# Edits to an antibody Fv against a DUF736 family protein

The target was a DUF736 family protein from Alphaproteobacteria.

Target sequence: MTTIGYVTKSQDIYKGKIKTITIDTEITIIDNLAQASGAAPDFIVLSGNFPIGTGRAKTASKTQRDYITLYFDSPDLPAHFFVNMIQDEQQDDPDAYVLIWDQKRQEPKT

Starting Fv, numbered sequentially along each chain: VH: QVQLVQSGAEVKKPGASVKVSCKASGYISKGETIHWVRQAPGQRPEWMGWIRPSSGDAKYSQKFQDRVNLTRDTSASTVFMELINLRFEDTAIYYCIRGSNFGPWGQGTLVTVSS VL: EIVLTQSPLSLPVTLGQPASISCRSSQDLQYSKDVYYLNWFQQRPGQSPRRLIYKAKNRDSGVPDRFSGSGSGTDFTLRISRVEAEDIGVYYCMQNLEAPSTFGQGTRLEIK

Co-folded model of the target and the binder:
């Protein structure tokens, strides 16, 4: 598991930064206000005005913790990947979140 | 901050069902869940389950899974807890709670099961 | 499921004096290094529970600084440094580490 970014929530918008060897950008994560079909993503990930990914709200089965799975996929990216956005438990700020890349999460089924 | 407002007290007979509403005063983020807890007179609170209003996804306590159903309206601002086949021991105050950290609680809905 | 045991169940105190409430868990409540999913709630007569402390030691917004939480592993304590009349009520510990989330029996705080 590797921390690749941080975001802060304000008024239902998450803003922060993601940084890897190939990606170094500020990001904004907003609710997808399109109709609530089961296939539509819950969130849109933006760099500036450009969509670079989506998100889906999840709840961990054992701990019942709420988190967001982000899926980064854009022509400007060398590959697509998944990131978990979870509350930063090292901070006392309830609005602080970490972006965690987990290799085991990149291939969710066989 | 979003406040949770629940429907009024209910009196039911054994074998009936009850549907308690819980309305958020503002927008509920797609990342949020609403939990349900009940508290019988003089007893500790007891977790019943949660629903994610944006998707309708829900999970139930094993104790209640056969009798409780959590739903939401099309706006996703109101969630509902339905408990079927009511028994005398279901007499309790039922609370909706915002988030898995149990921060804000609704005001509670007294459900009385009496013959 | 995780069982929480509170002590004492009844706690009469004199106004202005300190109070301590213990909560013992049947399992370690550690989520990660130095993070424990143990919470404290206050329920005043006729009211909904109000969260006081989350993650064992963090005061919730608007909670007076006379309330503090401590502990680790399986043993946790809520302290009130100087009890005020408004502190009358029942105090519950709660774990949200594993489903089902569970509560302690409650500690009734009363003024002598």
């Amino acid at each position: 598991m590797t921390t690749i970014g941080y975001v802060t929530k304000s008024q239902d918008i998450y803003k922060g930064k993601i940084k890897t060897i190939t990606i170094d950008t500020e990001i904004t994560i907003i609710d997808n206000l399109a109709q609530a079909s089961g296939a539509a993503p819950d969130f849109i990930v933006l760099s500036g005005n450009f969509p670079i990914g989506t998100g889906r709200a999840k709840t961990a089965s054992k701990t019942q913790r709420d988190y967001i799975t982000l899926y980064f996929d854009s022509p400007d990216l060398p590959a697509h990947f998944f990131v978990n956005m979870i509350q930063d438990e090292q901070q006392d700020d309830p609005d602080a979140y970490v972006l965690i890349w987990d290799q085991k999460r990149q291939e969710p089924k066989t | 901050q979003v406040q949770l407002v629940q429907s009024g007290a209910e009196v039911k007979k054994p074998g009936a069902s009850v549907k308690v509403s819980c309305k958020a005063s503002g927008y509920i983020s797609k990342g949020e869940t609403i939990h349900w807890v009940r508290q019988a007179p003089g007893q500790r609170p007891e977790w019943m389950g949660w629903i994610r209003p944006s998707s309708g996804d829900a999970k139930y306590s094993q104790k209640f899974q056969d009798r409780v159903n959590l739903t939401r309206d099309t706006s996703a601002s109101t969630v509902f807890m339905e408990l079927i086949n009511l028994r005398f021991e279901d007499t309790a105050i039922y609370y909706c709670i915002r988030g898995s950290n149990f921060g804000p609680w609704g005001q509670g809905t007294l459900v009385t099961v009496s013959s | 499921e995780i069982v929480l045991t509170q002590s004492p169940l009844s706690l009469p105190v004199t106004l202005g004096q300190p109070a301590s409430i213990s909560c013992r868990s049947s399992q370690d409540l550690q989520y990660s290094k130095d993070v424990y999913y143990l919470n404290w709630f206050q329920q005043r007569p006729g009211q909904s529970p109000r969260r006081l402390i989350y993650k064992a030691k963090n005061r919730d917004s608007g909670v007076p600084d006379r309330f503090s939480g401590s502990g680790s592993g399986t043993d946790f304590t809520l302290r009130i440094s100087r009890v005020e009349a408004e502190d009358i009520g029942v105090y519950y510990c709660m774990q949200n580490l594993e489903a089902p989330s569970t509560f302690g029996q409650g500690t009734r705080l009363e003024i002598k």

All structures and binding effects here are model predictions, and experiments might show otherwise.

## Step 1: heavy-chain G31M; light-chain K33D, Y37F

With heavy-chain G31M and light-chain K33D and Y37F introduced, predicted affinity rose. In heavy-chain CDR-H1, Gly31 had only grazed the target, whereas Met31 lay against target Tyr14, Asp66, Tyr67, Ile68 and Tyr97, a largely hydrophobic patch suited to its flexible, nonpolar side chain. In light-chain CDR-L1, Asp33 gained a backbone hydrogen bond to target Gln90, while Phe37 lost the tyrosine's hydrogen bonds to target Arg65 and Glu89 but still rested against both. The edits were carried forward together as the current lead.

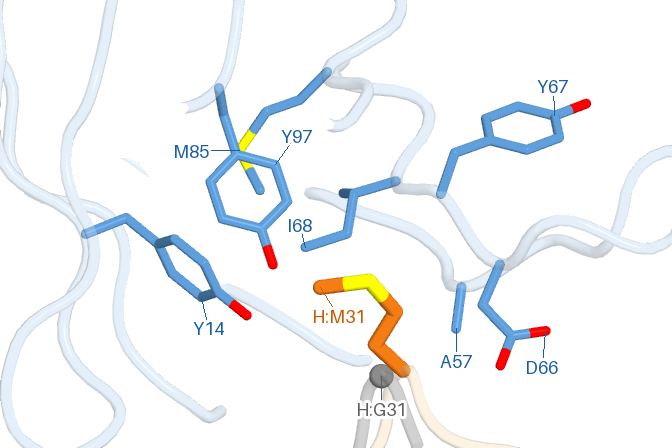
Heavy-chain G31M near target Tyr14, Tyr67, Ile68 and Tyr97, with the old residue gray, the new one orange and the target blue. Throughout, dashed lines are the polar contacts of just the one model drawn; the discussion ignores those that don't recur across predictions.

## Step 2: light-chain V35A, F37G, Y54V

Introducing light-chain V35A, F37G and Y54V gave much looser predicted binding than the current lead, and no reliable complex emerged. Light-chain Val35 had touched target Glu89, Phe37 had covered target Arg65 and Glu89, and framework Tyr54 had skimmed target Asp92. Shrinking all three probably removed supporting surface. The edits were dropped.

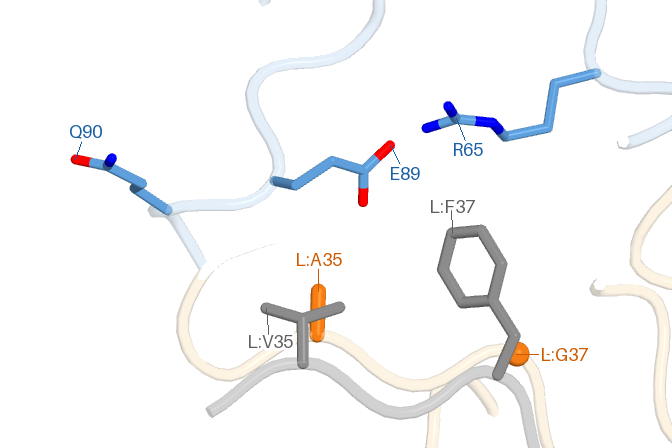
Light-chain F37G and V35A with target Arg65, Glu89 and Gln90.

## Step 3: heavy-chain T33S, R52Q; light-chain D33N

Heavy-chain T33S and R52Q with light-chain D33N were expected to leave affinity roughly intact. Heavy-chain Ser33 kept threonine's hydrogen bonds to target Asp66, and light-chain Asn33 kept the backbone bond to target Gln90. In CDR-H2, heavy-chain Gln52 still bonded to target Thr59 but lost arginine's contacts with target Ala57 and Lys58 and its salt bridge to Asp66, suggesting that these were dispensable here. The current lead stood.

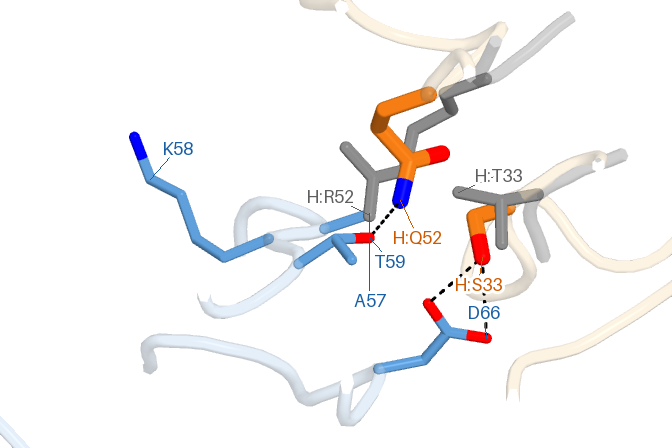
Heavy-chain R52Q and T33S with target Ala57, Lys58, Thr59 and Asp66.

## Step 4: heavy-chain M31G, R52Q; light-chain F37Y

The variant with heavy-chain M31G and R52Q and light-chain F37Y was a strongly affinity-reducing change in the model. Heavy-chain Gly31 vacated the hydrophobic patch, while light-chain Tyr37 regained its hydrogen bonds to target Arg65 and Glu89. Since R52Q had been tolerated in step 3, losing the methionine was the likeliest cause, though it was not tested alone. The variant was discarded.

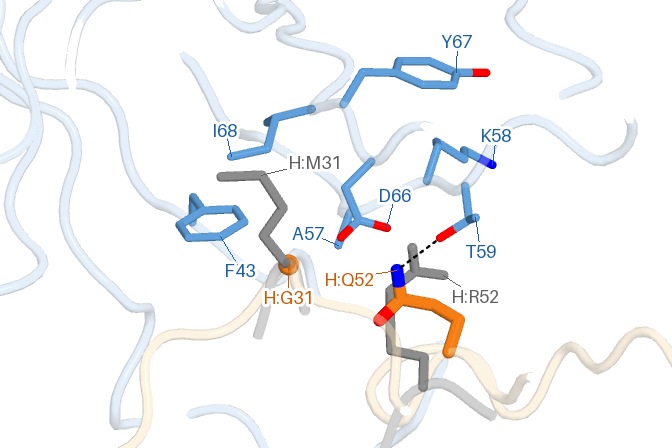
Heavy-chain M31G and R52Q with target Phe43, Thr59, Asp66, Tyr67 and Ile68.

## Step 5: heavy-chain T33S, S100A; light-chain S101Y

Heavy-chain T33S and S100A with light-chain S101Y rendered the binder more potent in predicted binding than the current lead. Heavy-chain Ser33 preserved the bonds to target Asp66. In CDR-H3, heavy-chain Ala100 traded a hydrogen bond to the target Gln64 backbone for contact with target Arg65. In CDR-L3, light-chain Tyr101 lay against target Gln64, which serine had scarcely reached, and bonded to the target Thr63 backbone. Closer coverage of this stretch plausibly helped, and the variant became the current lead.

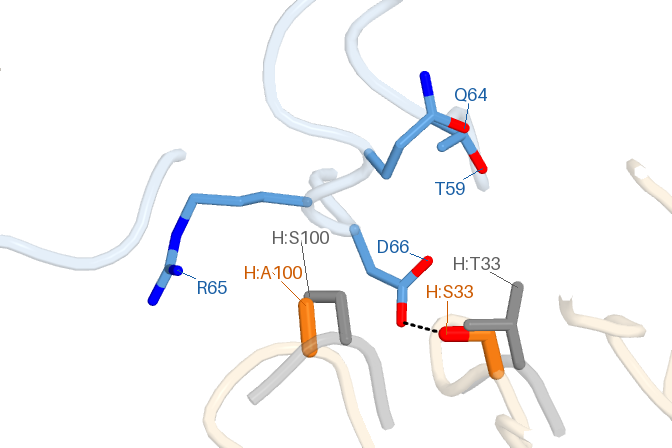
Heavy-chain T33S and S100A with target Thr59, Gln64, Arg65 and Asp66.

## Step 6: heavy-chain S33R; light-chain K55R, L97S

Given heavy-chain S33R and light-chain K55R and L97S, the binder was predicted to bind far worse and could not be placed reliably. Despite its complementary charge, arginine may have been too large to replace heavy-chain Ser33 beside target Asp66. K55R kept the charge in CDR-L2 but may have disturbed bonds to target Glu89 and Gln91; light-chain Leu97 had made little contact. No edit was kept.

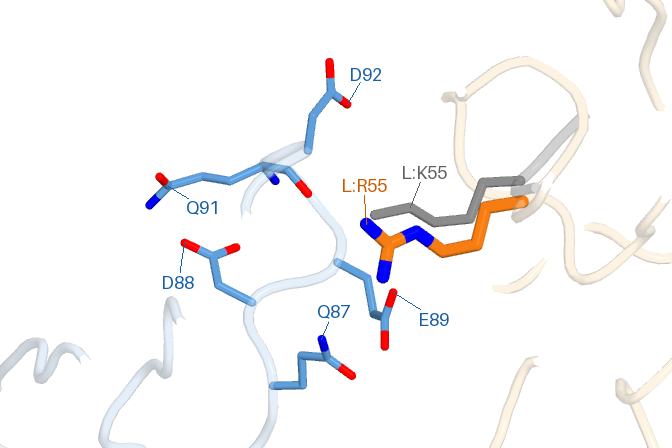
Light-chain K55R, laid onto the earlier design's pose, with target Asp88, Glu89 and Gln91.

## Step 7: heavy-chain K59R; light-chain Y31L, Y101Q

With heavy-chain K59R and light-chain Y31L and Y101Q introduced, predicted affinity fell. Heavy-chain Arg59 lost lysine's contact with target Gln64, and light-chain Leu31 touched target Glu89 but no longer Thr63. Light-chain Gln101 hydrogen-bonded to target Gln64, giving up the ring contact and the bond to the Thr63 backbone. Thinner coverage of these target residues probably contributed. The current lead was retained.

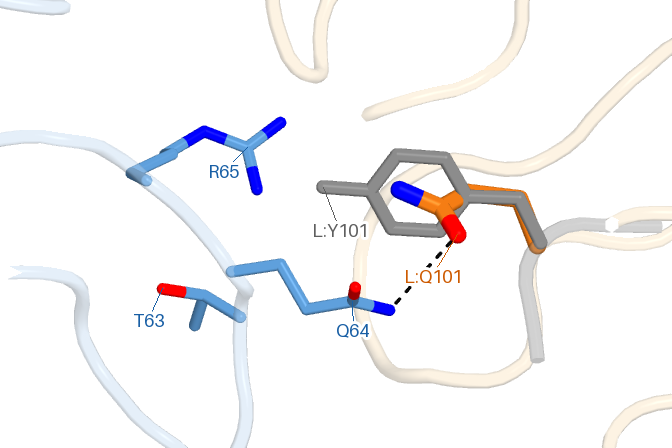
Light-chain Y101Q with target Thr63, Gln64 and Arg65.

## Step 8: heavy-chain A100G; light-chain Y31L

Introducing heavy-chain A100G and light-chain Y31L produced far looser modelled binding, with no dependable binding geometry. Glycine removed the methyl group that had met target Arg65 and may have made CDR-H3 more flexible. Y31L had appeared in the milder decline of step 7, hinting that A100G added to the cost. Both were dropped.

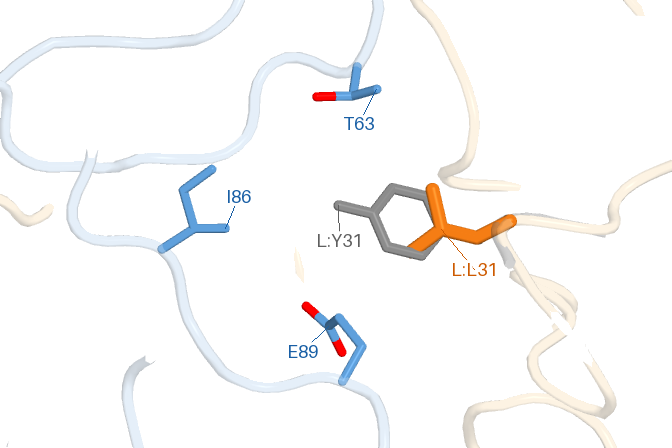
Light-chain Y31L with target Thr63, Ile86 and Glu89.

## Step 9: heavy-chain K59N; light-chain N96Q, L97N

Heavy-chain K59N with light-chain N96Q and L97N was expected to lower affinity sharply. The shorter heavy-chain Asn59 hardly reached target Gln64, and light-chain positions 96 and 97 made only marginal contact before and after. These changes explained little, but heavy-chain Ala100 and Asn101 also lost contact with target Arg65, suggesting an indirect disturbance. The current lead stayed.

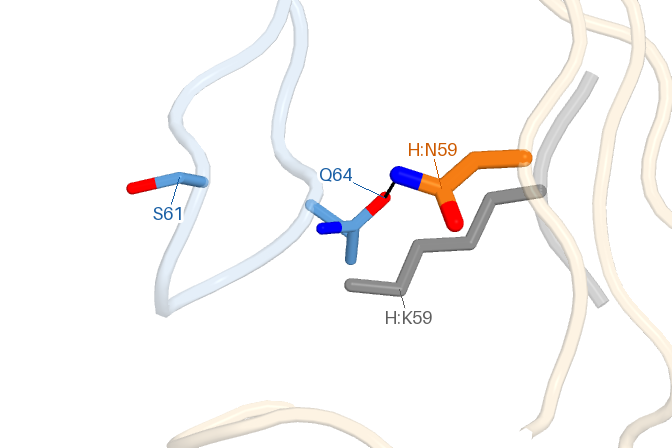
Heavy-chain K59N with target Ser61 and Gln64.

## Step 10: heavy-chain S33H; light-chain S32Q, V35Y

The variant with heavy-chain S33H and light-chain S32Q and V35Y was computed to be strongly affinity-reducing and yielded no trustworthy complex. Each edit enlarged a contacting residue: heavy-chain Ser33 at target Asp66, light-chain Ser32 at target Gln90 and light-chain Val35 at target Glu89. Crowding was a plausible cause, and the variant was set aside.

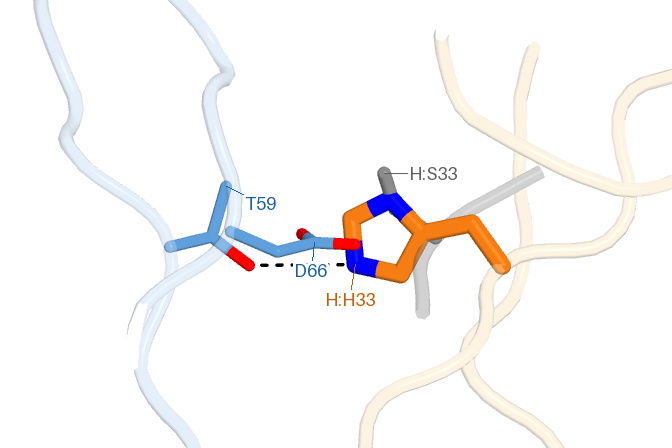
Heavy-chain S33H with target Thr59 and Asp66.

## Step 11: heavy-chain S29Q, S33D; light-chain K55I

Heavy-chain S29Q and S33D with light-chain K55I rendered the binder far less potent in predicted binding, leaving its placement uncertain. Heavy-chain Ser29 had only brushed the target. Heavy-chain Asp33 would have brought like charge to target Asp66, and light-chain Ile55 could not replace lysine's salt bridge to target Glu89. Either might have accounted for the loss. No edit was adopted.

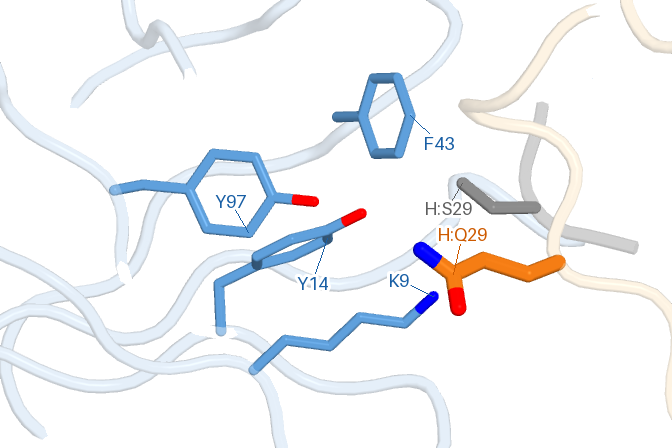
Heavy-chain S29Q, laid onto the earlier design's pose, with target Lys9, Tyr14, Phe43 and Tyr97.

## Step 12: heavy-chain S33F; light-chain Y54M, L97R

Given heavy-chain S33F and light-chain Y54M and L97R, the binder was expected to bind far worse, and its orientation was unresolved. Heavy-chain Phe33 offered bulk but no hydroxyl for target Asp66. Light-chain Met54 lacked the hydroxyl that had bonded to the target Asp92 backbone, and light-chain Arg97 may have put positive charge near target Lys62. Their contributions could not be separated, and the current lead remained.

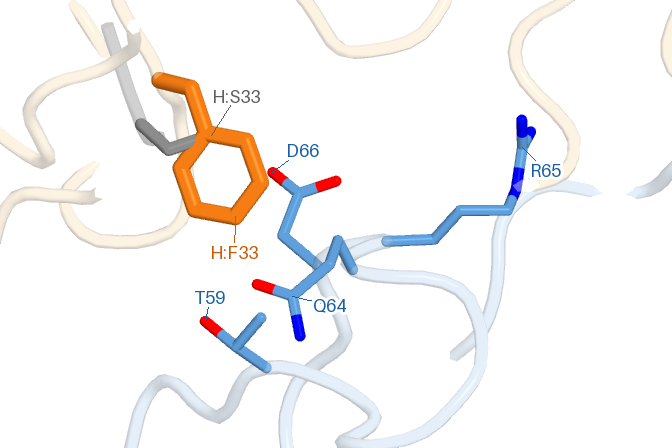
Heavy-chain S33F with target Thr59, Gln64, Arg65 and Asp66.

## Step 13: light-chain N58K, A99G

With light-chain N58K and A99G introduced, predicted affinity rose. In CDR-L2, light-chain Asn58 had scarcely met target Asp92, whereas the longer, positive Lys58 lay against it and formed a salt bridge, a plausible source of the gain. Light-chain Gly99 lost alanine's contact with target Gln64 but kept the backbone-to-backbone bond with target Lys62. Nearby, light-chain Asn96 and Tyr101 gained hydrogen bonds to target Arg65 and Gln64, respectively. This became the current lead.

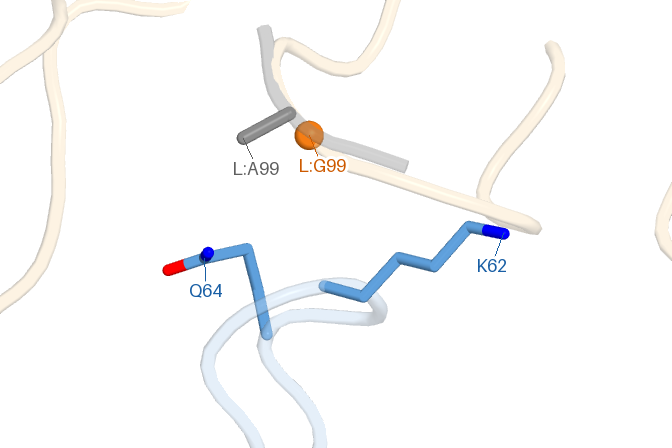
Light-chain A99G with target Lys62 and Gln64.

## Step 14: light-chain F37P, K55I, L97F

Introducing light-chain F37P, K55I and L97F gave much looser predicted binding. Light-chain Pro37 lost target Glu89 and only grazed Arg65, while light-chain Ile55 forfeited the salt bridge to Glu89 and the bonds to the Glu89 and Gln91 backbone. Light-chain Phe97 remained peripheral. A weakened hold on target Glu89 and Arg65 probably explained the decline, and the edits were dropped.

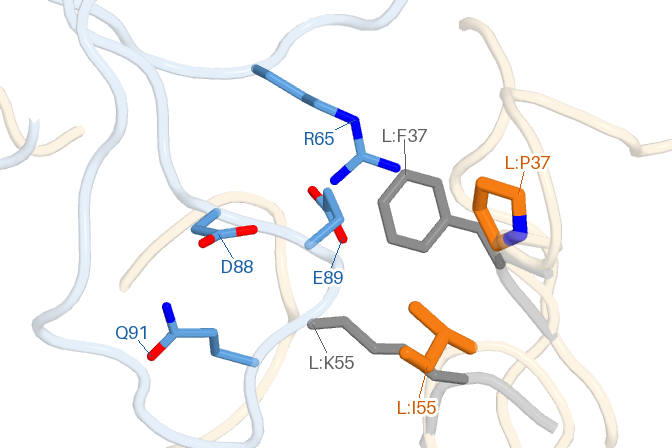
Light-chain K55I and F37P with target Arg65, Asp88, Glu89 and Gln91.

## Step 15: heavy-chain Y27H, R98G; light-chain Y101F

Heavy-chain Y27H and R98G with light-chain Y101F were expected to lower affinity greatly, and no credible complex formed. Heavy-chain Tyr27 had touched target Asp12 and bonded to Asp31, and light-chain Phe101 lacked the hydroxyl suited to the target Thr63 and Gln64 backbone. R98G removed a like charge near target Lys9, but any benefit was apparently outweighed, perhaps partly by destabilizing the base of CDR-H3. The current lead stood.

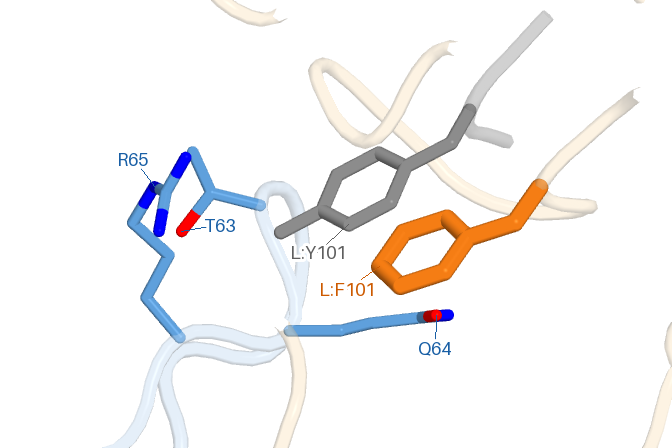
Light-chain Y101F with target Thr63, Gln64 and Arg65.

## Final design

The best design came from step 13 and carried heavy-chain G31M, T33S and S100A and light-chain K33D, Y37F, N58K, A99G and S101Y. It was predicted to bind far better than the starting Fv, with a confidently modelled interface.

Final sequence: VH: QVQLVQSGAEVKKPGASVKVSCKASGYISKMESIHWVRQAPGQRPEWMGWIRPSSGDAKYSQKFQDRVNLTRDTSASTVFMELINLRFEDTAIYYCIRGANFGPWGQGTLVTVSS VL: EIVLTQSPLSLPVTLGQPASISCRSSQDLQYSDDVYFLNWFQQRPGQSPRRLIYKAKKRDSGVPDRFSGSGSGTDFTLRISRVEAEDIGVYYCMQNLEGPYTFGQGTRLEIK

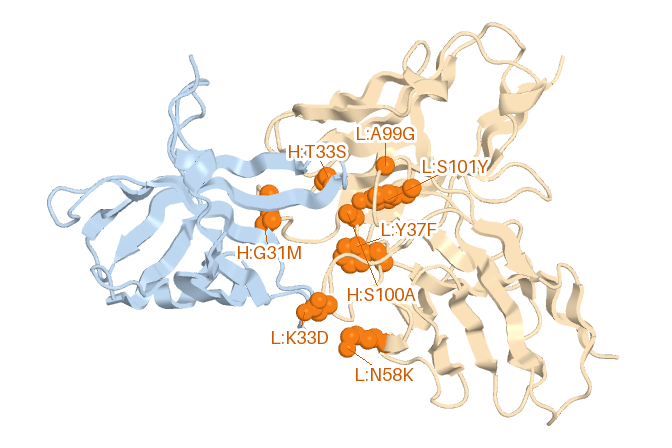
The final complex, with the target pale blue, the binder pale orange and side chains differing from the start as orange spheres.

## What the predictions favored

Because edits were always combined, these preferences were inferred. The predictions favored methionine at heavy-chain 31 against target Tyr14, Tyr67, Ile68 and Tyr97, and a small hydroxyl side chain at heavy-chain 33 for target Asp66. Target Thr63 to Arg65 suited tyrosine at light-chain 101 and alanine at heavy-chain 100. The acidic target loop from Glu89 to Asp92 suited lysines at light-chain 55 and 58, with aromatic rings at light-chain 31 and 37 against Glu89.

The predictions argued against bulk or negative charge at heavy-chain 33, glycine at heavy-chain 31 or 100, loss of the rings at light-chain 31, 37 or 101, and replacement of light-chain Lys55.